Mutating an antibody Fv against a Neisseria glycosyl transferase

The target was a Neisseria glycosyl transferase family protein, or possibly one domain of it: MIFSIIVPIYNVEKYLRCCVDSVLAENFADYEMILVDDGSPDGCGKICDEYAGKYPHIKVIHKENGGLSDARNAGIRAAKGDYLIFLDSDDYWADTNRSKNAGGGDSL

The starting binder was an antibody Fv: VH: QVQLVQSGAEVKKPGSSVKVSCKASGGTIRNQVIHWVRQAPGQGLEWMGGIFPFFDITDYNQRFKGRVTITADESTSTAYMELSSLRSEDTAVYYCARPSGNPRTRTLFSYWGQGTLVTVSS VL: DIVMTQTPLSLSVTPGQPASISCRSSQSLLDSDGNTNLHWYLQKPGQSPQLLIYFVSNRASGVPDRFSGSGSGTDFTLKISRVEAEDVGVYYCMQRLRSQPTFGQGTKLEIK

Backbone model:
Amino acid sequence: MIFSIIVPIYNVEKYLRCCVDSVLAENFADYEMILVDDGSPDGCGKICDEYAGKYPHIKVIHKENGGLSDARNAGIRAAKGDYLIFLDSDDYWADTNRSKNAGGGDSL
Amino acid sequence: QVQLVQSGAEVKKPGSSVKVSCKASGGTIRNQVIHWVRQAPGQGLEWMGGIFPFFDITDYNQRFKGRVTITADESTSTAYMELSSLRSEDTAVYYCARPSGNPRTRTLFSYWGQGTLVTVSS
Amino acid sequence: DIVMTQTPLSLSVTPGQPASISCRSSQSLLDSDGNTNLHWYLQKPGQSPQLLIYFVSNRASGVPDRFSGSGSGTDFTLKISRVEAEDVGVYYCMQRLRSQPTFGQGTKLEIK
């Protein structure tokens, strides 16, 4: 089973590295990560490009700002996975129903 | 070195069930995907399904629809595959397998158990 | 299901000589990111399968450079430039374009 972790991104430069690094630290198999830069006015776009250049399972979509739902839809359209997971870019696993219980400091 | 250690060979009658275990050495299976693949004598490999305990998701090959159940026990780092309503054509070696955490091969089967022979005969 | 067809099903080779195994898929294995999801496994006698080649042409860790993979679309080839005794076993191509992988029938390589 293949999972697509979709991360909508807007104006979260302070939090973005922590968010992406928290997923990488879990060392999950069978996933891709899709970073959706929703026309971010800060350094997020550049940060996204760094991760996509370093990790072959991370891809980036740069789009004009259209809001959270539009960014999520762009991620859904690009997803290869049969299962979709949404993660807010100003957070780490604490905001997903599954990661809330396990994200209590898991550093796997 | 990662090891997947499976339960021993079994001889079963048609119509019964078998449950094969797969224990991961030295860690948790919580963030791993454990797959099950079988190989009938002198034949190729057939994927049966898999489990990802972290997301509580199980996926099955529709060819085994309603006969296969895959579960996991995180406290013992053990995955299980149960095949019910056994037929003679279910005689096979059953493997568990998992991907590595390597980003380039994370969707491939990098580690395999030793295999469990299940023989179904009257 | 994506059907994977291997030829030949059996191959007998003199040590030091080349070997070639063909694999054909019932549909394109190219994904939306431009990756071709065709892989090769080797099952040596009495052993579990082991990953040999991934994404058409990339050798897994520890695989000698006499093994090479090529192909595109639906037509793929595994080559061994100089067969050695340790290369004996059954070679499988595998696709995993989506969650469900499927395998070819296998090609048994023997030493003449």

Binder residues carry the prefix H: or L: for the heavy or light chain, and target residues carry none. Numbering is sequential along each chain. All structures and effects on binding came from a prediction model, so they are presumably sensible estimates, but none was measured.

In the starting complex, H:F52, H:F54, H:F55 and H:I57 of CDR-H2 covered a hydrophobic patch formed by target residues M1, F3, F28, Y83 and I85. Nearby, D30 formed a hydrogen bond with H:H35 and a salt bridge with L:R96. CDR-H3 lay along A29, D30, Y31, P56 and H57, while aspartates in CDR-L1 paired with K59 and K80. Each round mutated the best design so far, called the baseline, and was judged against it.

Round 1 combined D to N at position H:56 with P to E at position H:99. Predicted affinity was far lower, and both were discarded. H:D56 had made no lasting contact, whereas H:P99 in CDR-H3 had rested on A29. The variant could not be placed reliably on the target. Losing a rigid proline and adding negative charge near D30 was a plausible cause, though the mutations were not tested separately.

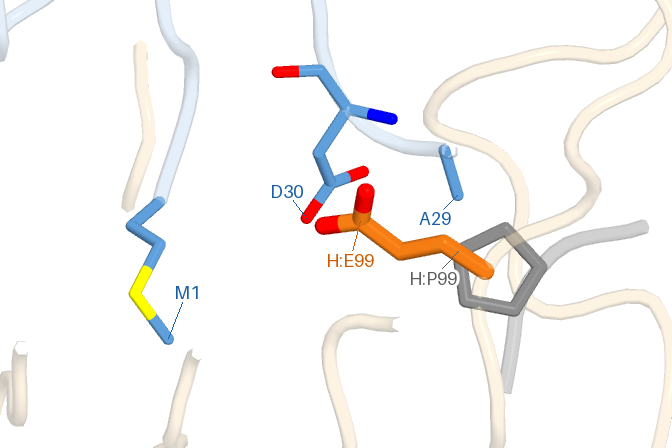
P to E at H:99, overlaid on the earlier pose, with the old side chain gray, the new one orange and target residues M1, A29 and D30 blue. Dashes in these pictures mark polar contacts in a single prediction; the discussion ignores those that don't recur across predictions.

Round 2 tried I to M at position H:51. Computed binding stayed about level, so the baseline was unchanged. Either side chain only grazed M1 from this CDR-H2 position, which probably left the swap little to influence. A backbone hydrogen bond appeared between H:N31 and A29 without evident benefit.

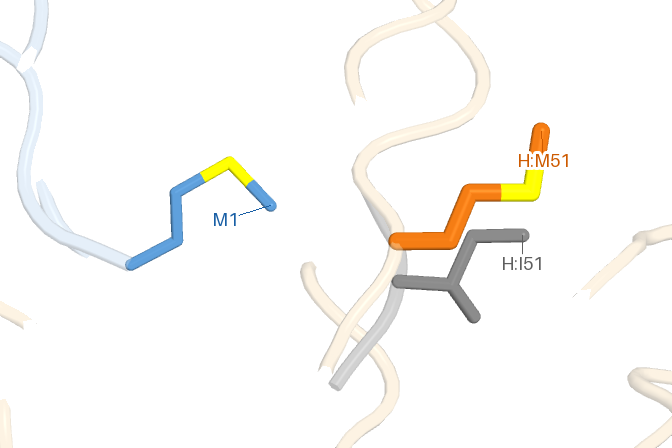
I to M at H:51, beside target residue M1.

In round 3, N to Q at position H:31 came with D to W at position L:33. Computed binding went down, and neither was kept. H:N31 had hydrogen-bonded to the E26 backbone and touched F28, while L:D33 had formed salt bridges with K59 and K80. No dependable binding mode emerged. Tryptophan cannot replace those charge pairs, and the longer glutamine may have fitted poorly against E26, so either could have contributed.

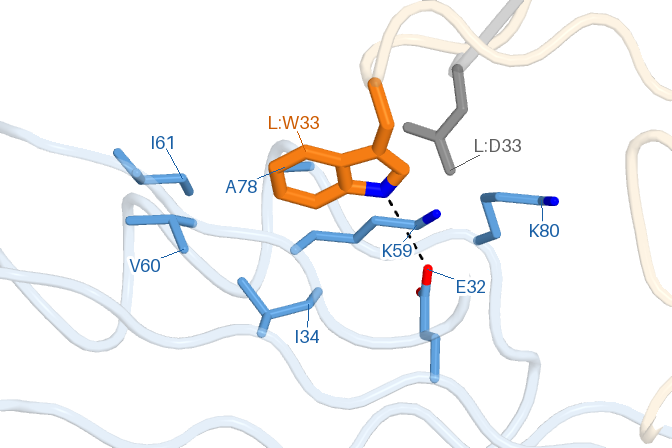
D to W at L:33, among target residues including E32, K59 and K80.

Round 4 repeated I to M at position H:51 and added G to N at position H:101. Predicted affinity was essentially unchanged, leaving the starting design as the baseline. H:M51 again only brushed M1. The asparagine settled against N27, which glycine had hardly reached, but H:F55 lost contact with F28. The gain and loss may have offset each other.

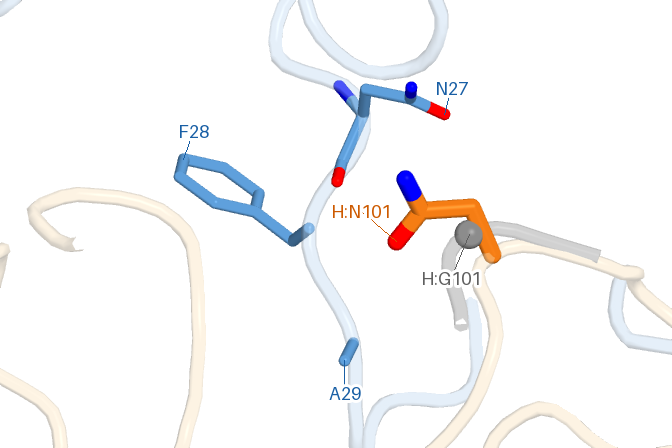
G to N at H:101, with target residues N27, F28 and A29.

Round 5 changed R to L at position H:106. Predicted affinity was higher, and this variant became the baseline. Both residues lay against Y31 and H57 and made a backbone hydrogen bond with the D30 backbone, so the contacts alone did not explain the gain. Leucine may have covered those rings without the cost of partly burying a charge or ordering a long, flexible side chain.

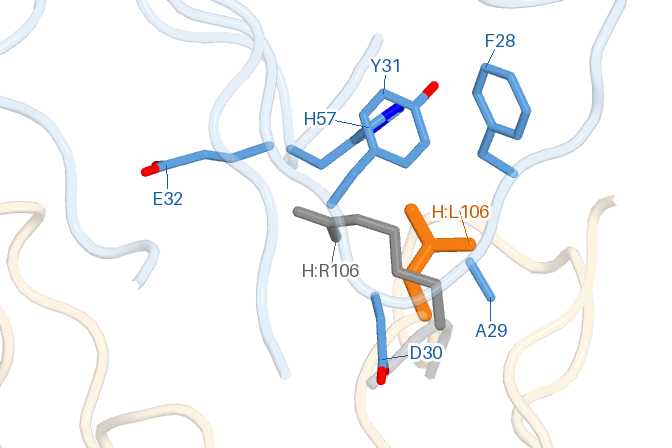
R to L at H:106, near target residues including D30, Y31 and H57.

Round 6 paired F to L at position H:52 with L to R at position H:106. Computed binding went down sharply, and the baseline held. H:F52 had sat against F3 and F28, and H:L106 against Y31 and H57, but the variant found no convincing placement. Besides undoing the previous gain, it removed an aromatic ring from the hydrophobic patch, where the smaller leucine probably filled less space.

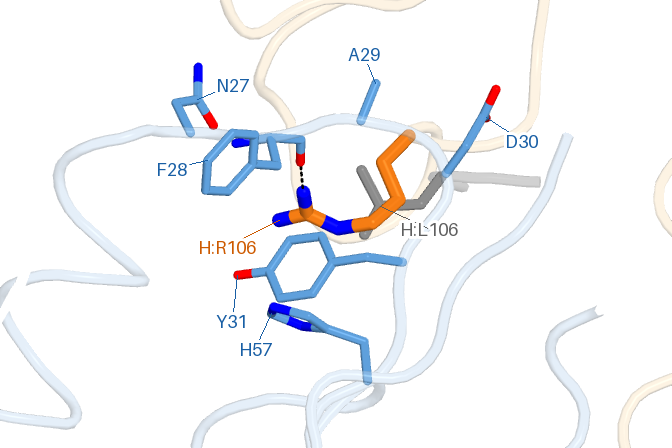
L to R at H:106, with the target stretch from N27 to Y31 and residue H57.

Round 7 introduced F to E at position H:54 and L to V at position H:106. The pair gave lower predicted affinity and was dropped. H:E54 traded contact with F28 for a salt bridge to R98. H:V106 still touched Y31 and H57 but lacked the backbone bond to D30. Although new contacts formed elsewhere, H:F55 came away from F28 and I85, and H:N31 from the E26 backbone. The additions apparently did not repay the lost hydrophobic cover and backbone bonds.

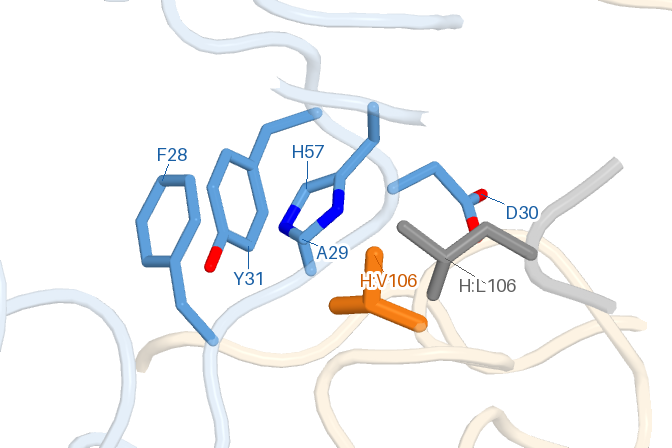
L to V at H:106, facing target residues including D30, Y31 and H57.

In round 8, the mutations were V to R at position H:33 and G to Y at position H:50. Predicted affinity was much lower, so both were set aside. H:V33 had fitted against M1 and D30, and H:G50 had just reached M1. The new complex was too uncertain to interpret, but large side chains replacing small ones could well have crowded the target's N-terminus.

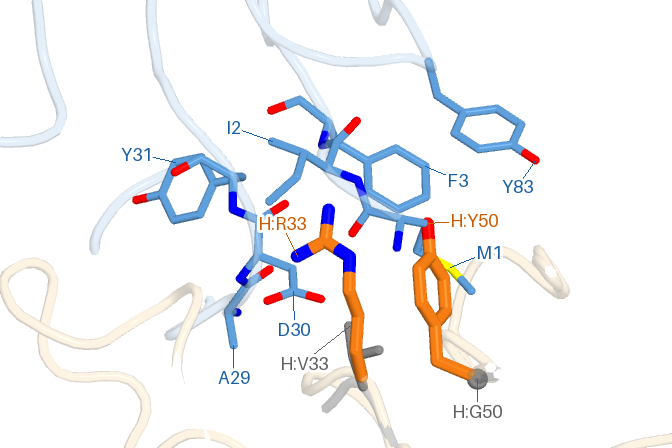
V to R at H:33 and G to Y at H:50, overlaid on the earlier pose near target residues including M1, I2, F3 and D30.

Round 9 tested I to L at position H:57 with D to Y at position L:33. Computed binding went far down, and the baseline stood. H:I57 had contacted M1, F3 and Y83, and L:D33 had paired with K59 and K80. The variant had no reliable pose. Tyrosine would have relieved any repulsion from nearby E32, but at the price of the salt bridges. Leucine's different branching may also have mattered.

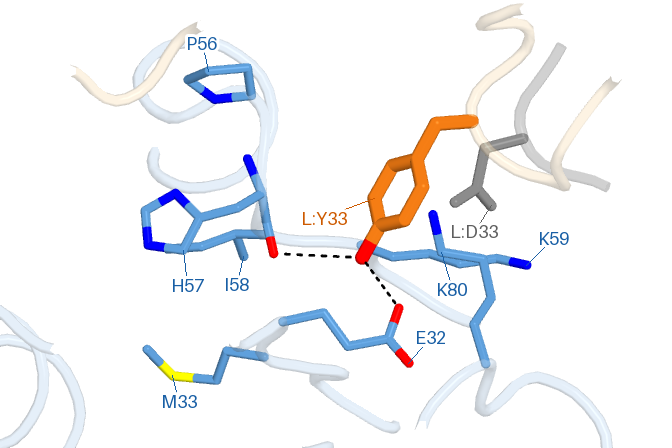
D to Y at L:33, with target residues including E32, K59 and K80.

Round 10 brought N to Y at position H:31 and D to V at position H:59. Predicted affinity hardly moved, and the pair was not adopted. H:Y31 stayed on F28 and hydrogen-bonded to D95 instead of E26. H:V59 met I2 and Y83, where aspartate had met M1. CDR-H3 gained contact with D30 and M1, while H:I57, L:R96 and L:S99 lost some packing at the target's N-terminus. It looked like an even exchange.

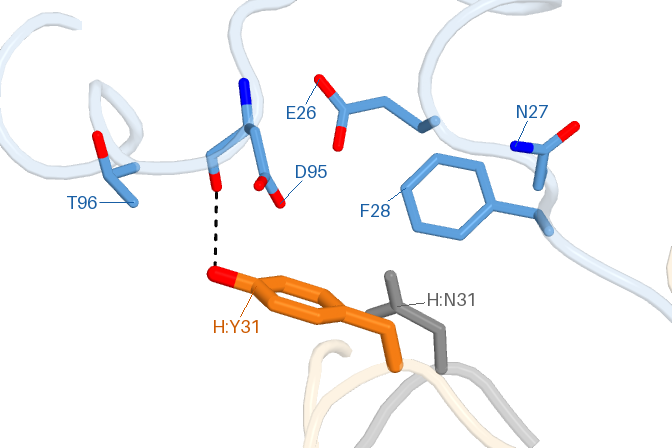
N to Y at H:31, near target residues including E26, F28 and D95.

Round 11 made one mutation, T to Q at position H:105. Computed binding went down, so threonine stayed. Neither residue touched the target consistently, leaving no direct explanation. H:P103 lost contact with H57 and H:Q32 gained a hydrogen bond to the N27 backbone, suggesting an indirect effect through loop shape.

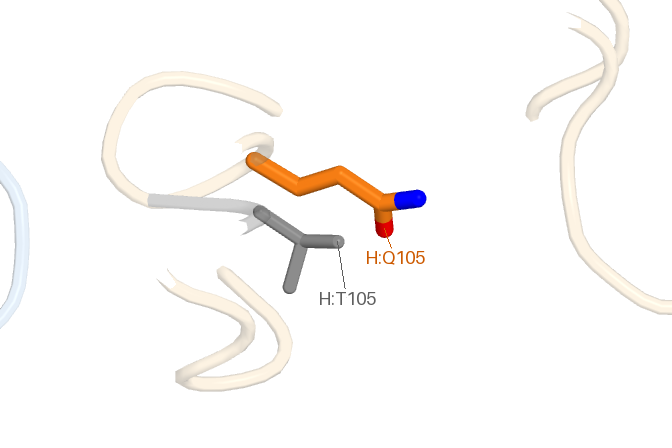
T to Q at H:105, with no target residue close enough to be drawn.

Round 12 substituted S to P at position L:99. The result was a far lower predicted affinity, and the mutation was rejected. This CDR-L3 serine had touched M1 and hydrogen-bonded to D82 and the I2 backbone. With proline, the binder had no well-defined position on the target. Proline both removes hydrogen bond donors and restricts the backbone, and this round could not distinguish those effects.

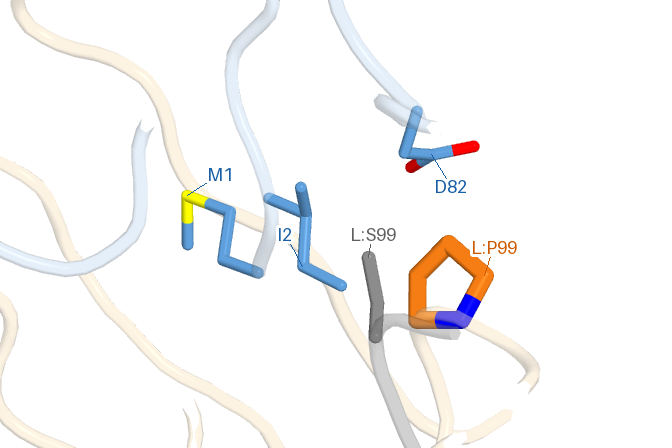
S to P at L:99, beside target residues M1, I2 and D82.

Round 13 joined F to R at position H:55 with I to V at position H:57. Computed binding went down steeply, and neither was retained. Together, the original residues had covered M1, F3, F28, Y83 and I85. No trustworthy pose remained, probably because the pair brought a charge onto a greasy surface while also shrinking a neighbouring hydrophobic side chain.

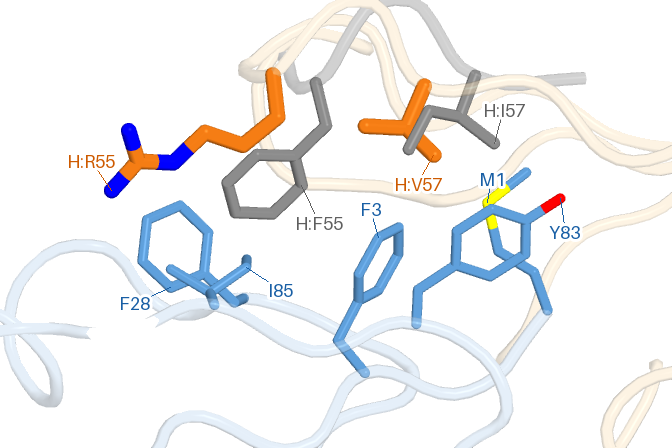
F to R at H:55 and I to V at H:57, with target residues M1, F3, F28, Y83 and I85.

In round 14, G to L at position H:50 accompanied S to E at position L:32. Predicted affinity was lower, and the baseline remained. H:L50 reached I2, but the hydrogen bonds from H:H35 to D30 and from H:N31 to the E26 side chain disappeared, as did the contact of H:I57 with F3. L:E32, like serine, only skimmed K80 and formed no salt bridge. Leucine's bulk may have disturbed its neighbours, with little compensation from the new charge.

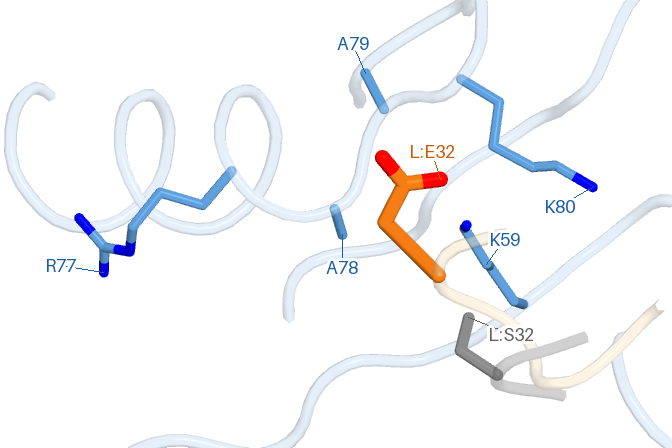
S to E at L:32, near target residues including K59, A78 and K80.

Round 15 combined G to P at position H:50 with S to G at position L:99. Computed binding went up greatly, and both joined H:L106 in the baseline. H:P50 nestled against I2, where glycine had only grazed M1. H:G99's counterpart on the heavy chain was not involved: the new glycine was L:G99, which gave up serine's hydrogen bonds and scarcely touched M1, I2 or D82. Elsewhere, H:H35 met I2, H:F54 met E26, and the H:F55 backbone bonded to R98, while H:I57, H:D59 and L:R96 lost packing on F3, M1 and I2, respectively. Glycine may have made room for the N-terminus to settle against a compact proline, but neither mutation could be credited alone.

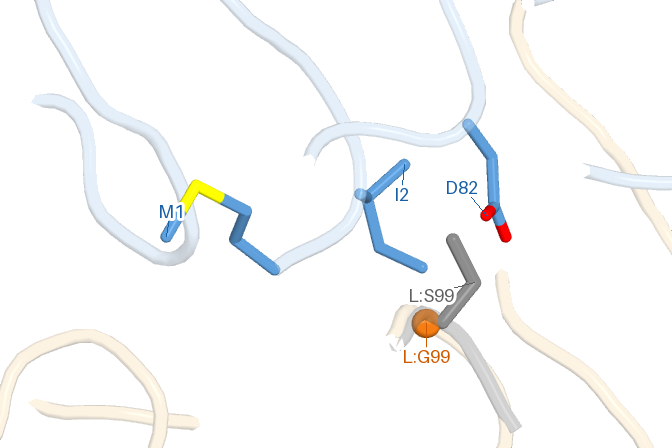
S to G at L:99, with the old binder overlaid on the new pose beside target residues M1, I2 and D82.

Round 16 tried P to F at position H:50. Predicted affinity was far lower, so proline was kept. Phenylalanine lay against F3 and Y83 instead of I2, and the binder shifted on the target. New contacts formed, but H:V33 left D30, H:H35 left I2, and H:N31 lost a hydrogen bond to E26. The ring was probably too large for the previous arrangement.

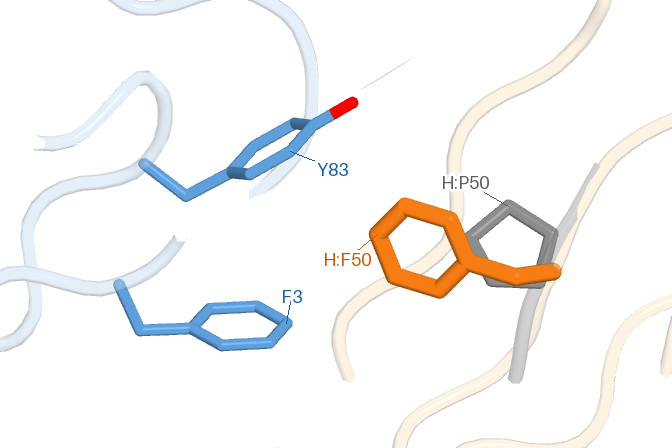
P to F at H:50, with the old binder overlaid on the new pose beside target residues F3 and Y83.

Round 17 changed L to R at position H:106. Computed binding went down a long way, and leucine stayed. It had contacted A29, D30, Y31 and H57 and held the backbone bond to D30, whereas the arginine variant could not be positioned with confidence. This supported the preference seen in round 5, although the contacts did not reveal why arginine was tolerated better in the starting design.

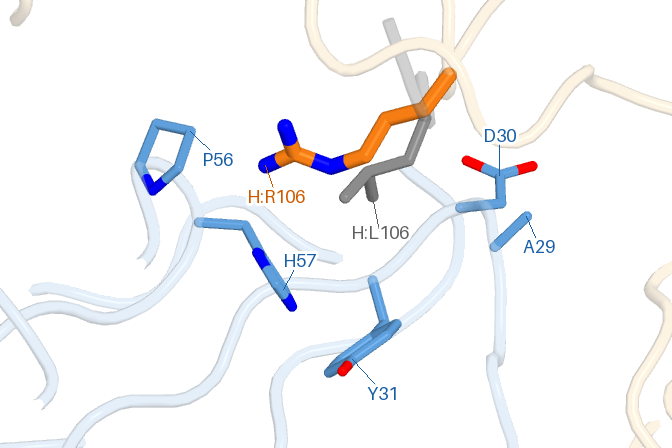
L to R at H:106, with target residues A29, D30, Y31, P56 and H57.

The best design overall came from round 15 and carried G to P at position H:50, R to L at position H:106 and S to G at position L:99. Its predicted affinity was far higher than that of the start, and its interface was modelled with moderate confidence.

Its sequence was: VH: QVQLVQSGAEVKKPGSSVKVSCKASGGTIRNQVIHWVRQAPGQGLEWMGPIFPFFDITDYNQRFKGRVTITADESTSTAYMELSSLRSEDTAVYYCARPSGNPRTLTLFSYWGQGTLVTVSS VL: DIVMTQTPLSLSVTPGQPASISCRSSQSLLDSDGNTNLHWYLQKPGQSPQLLIYFVSNRASGVPDRFSGSGSGTDFTLKISRVEAEDVGVYYCMQRLRGQPTFGQGTKLEIK

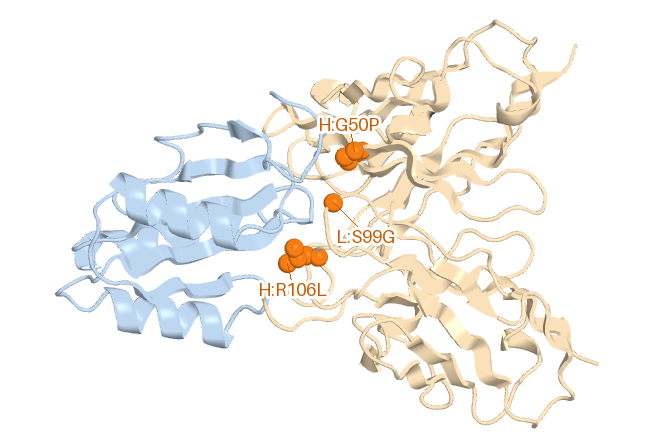
The whole final complex, with the target pale blue, the binder pale orange and the side chains that differ from the start as orange spheres.

Against this target, the predictions favored aromatic residues at H:52, H:54 and H:55 and isoleucine at H:57, covering the hydrophobic surface around I2, F3, F28, Y83 and I85. They also favored keeping polar partners around that surface: H:H35 and L:R96 for D30, and aspartates at L:31 and L:33 for the K59 and K80 region. These preferences rested on persistent contacts and paired mutations. The clearest isolated preference was for leucine over arginine at H:106, lying on Y31 and H57 with its backbone bonded to D30. At the target's N-terminus, the favored combination was a compact proline at H:50 with glycine at L:99.

The predictions disfavored variants with bulky residues at H:50, proline at L:99, aromatics replacing L:D33, or new charges on the hydrophobic patch or at H:33 and H:99 beside D30. Added contacts generally did not raise predicted affinity when they came at the expense of the packing on F28 or the interactions with D30.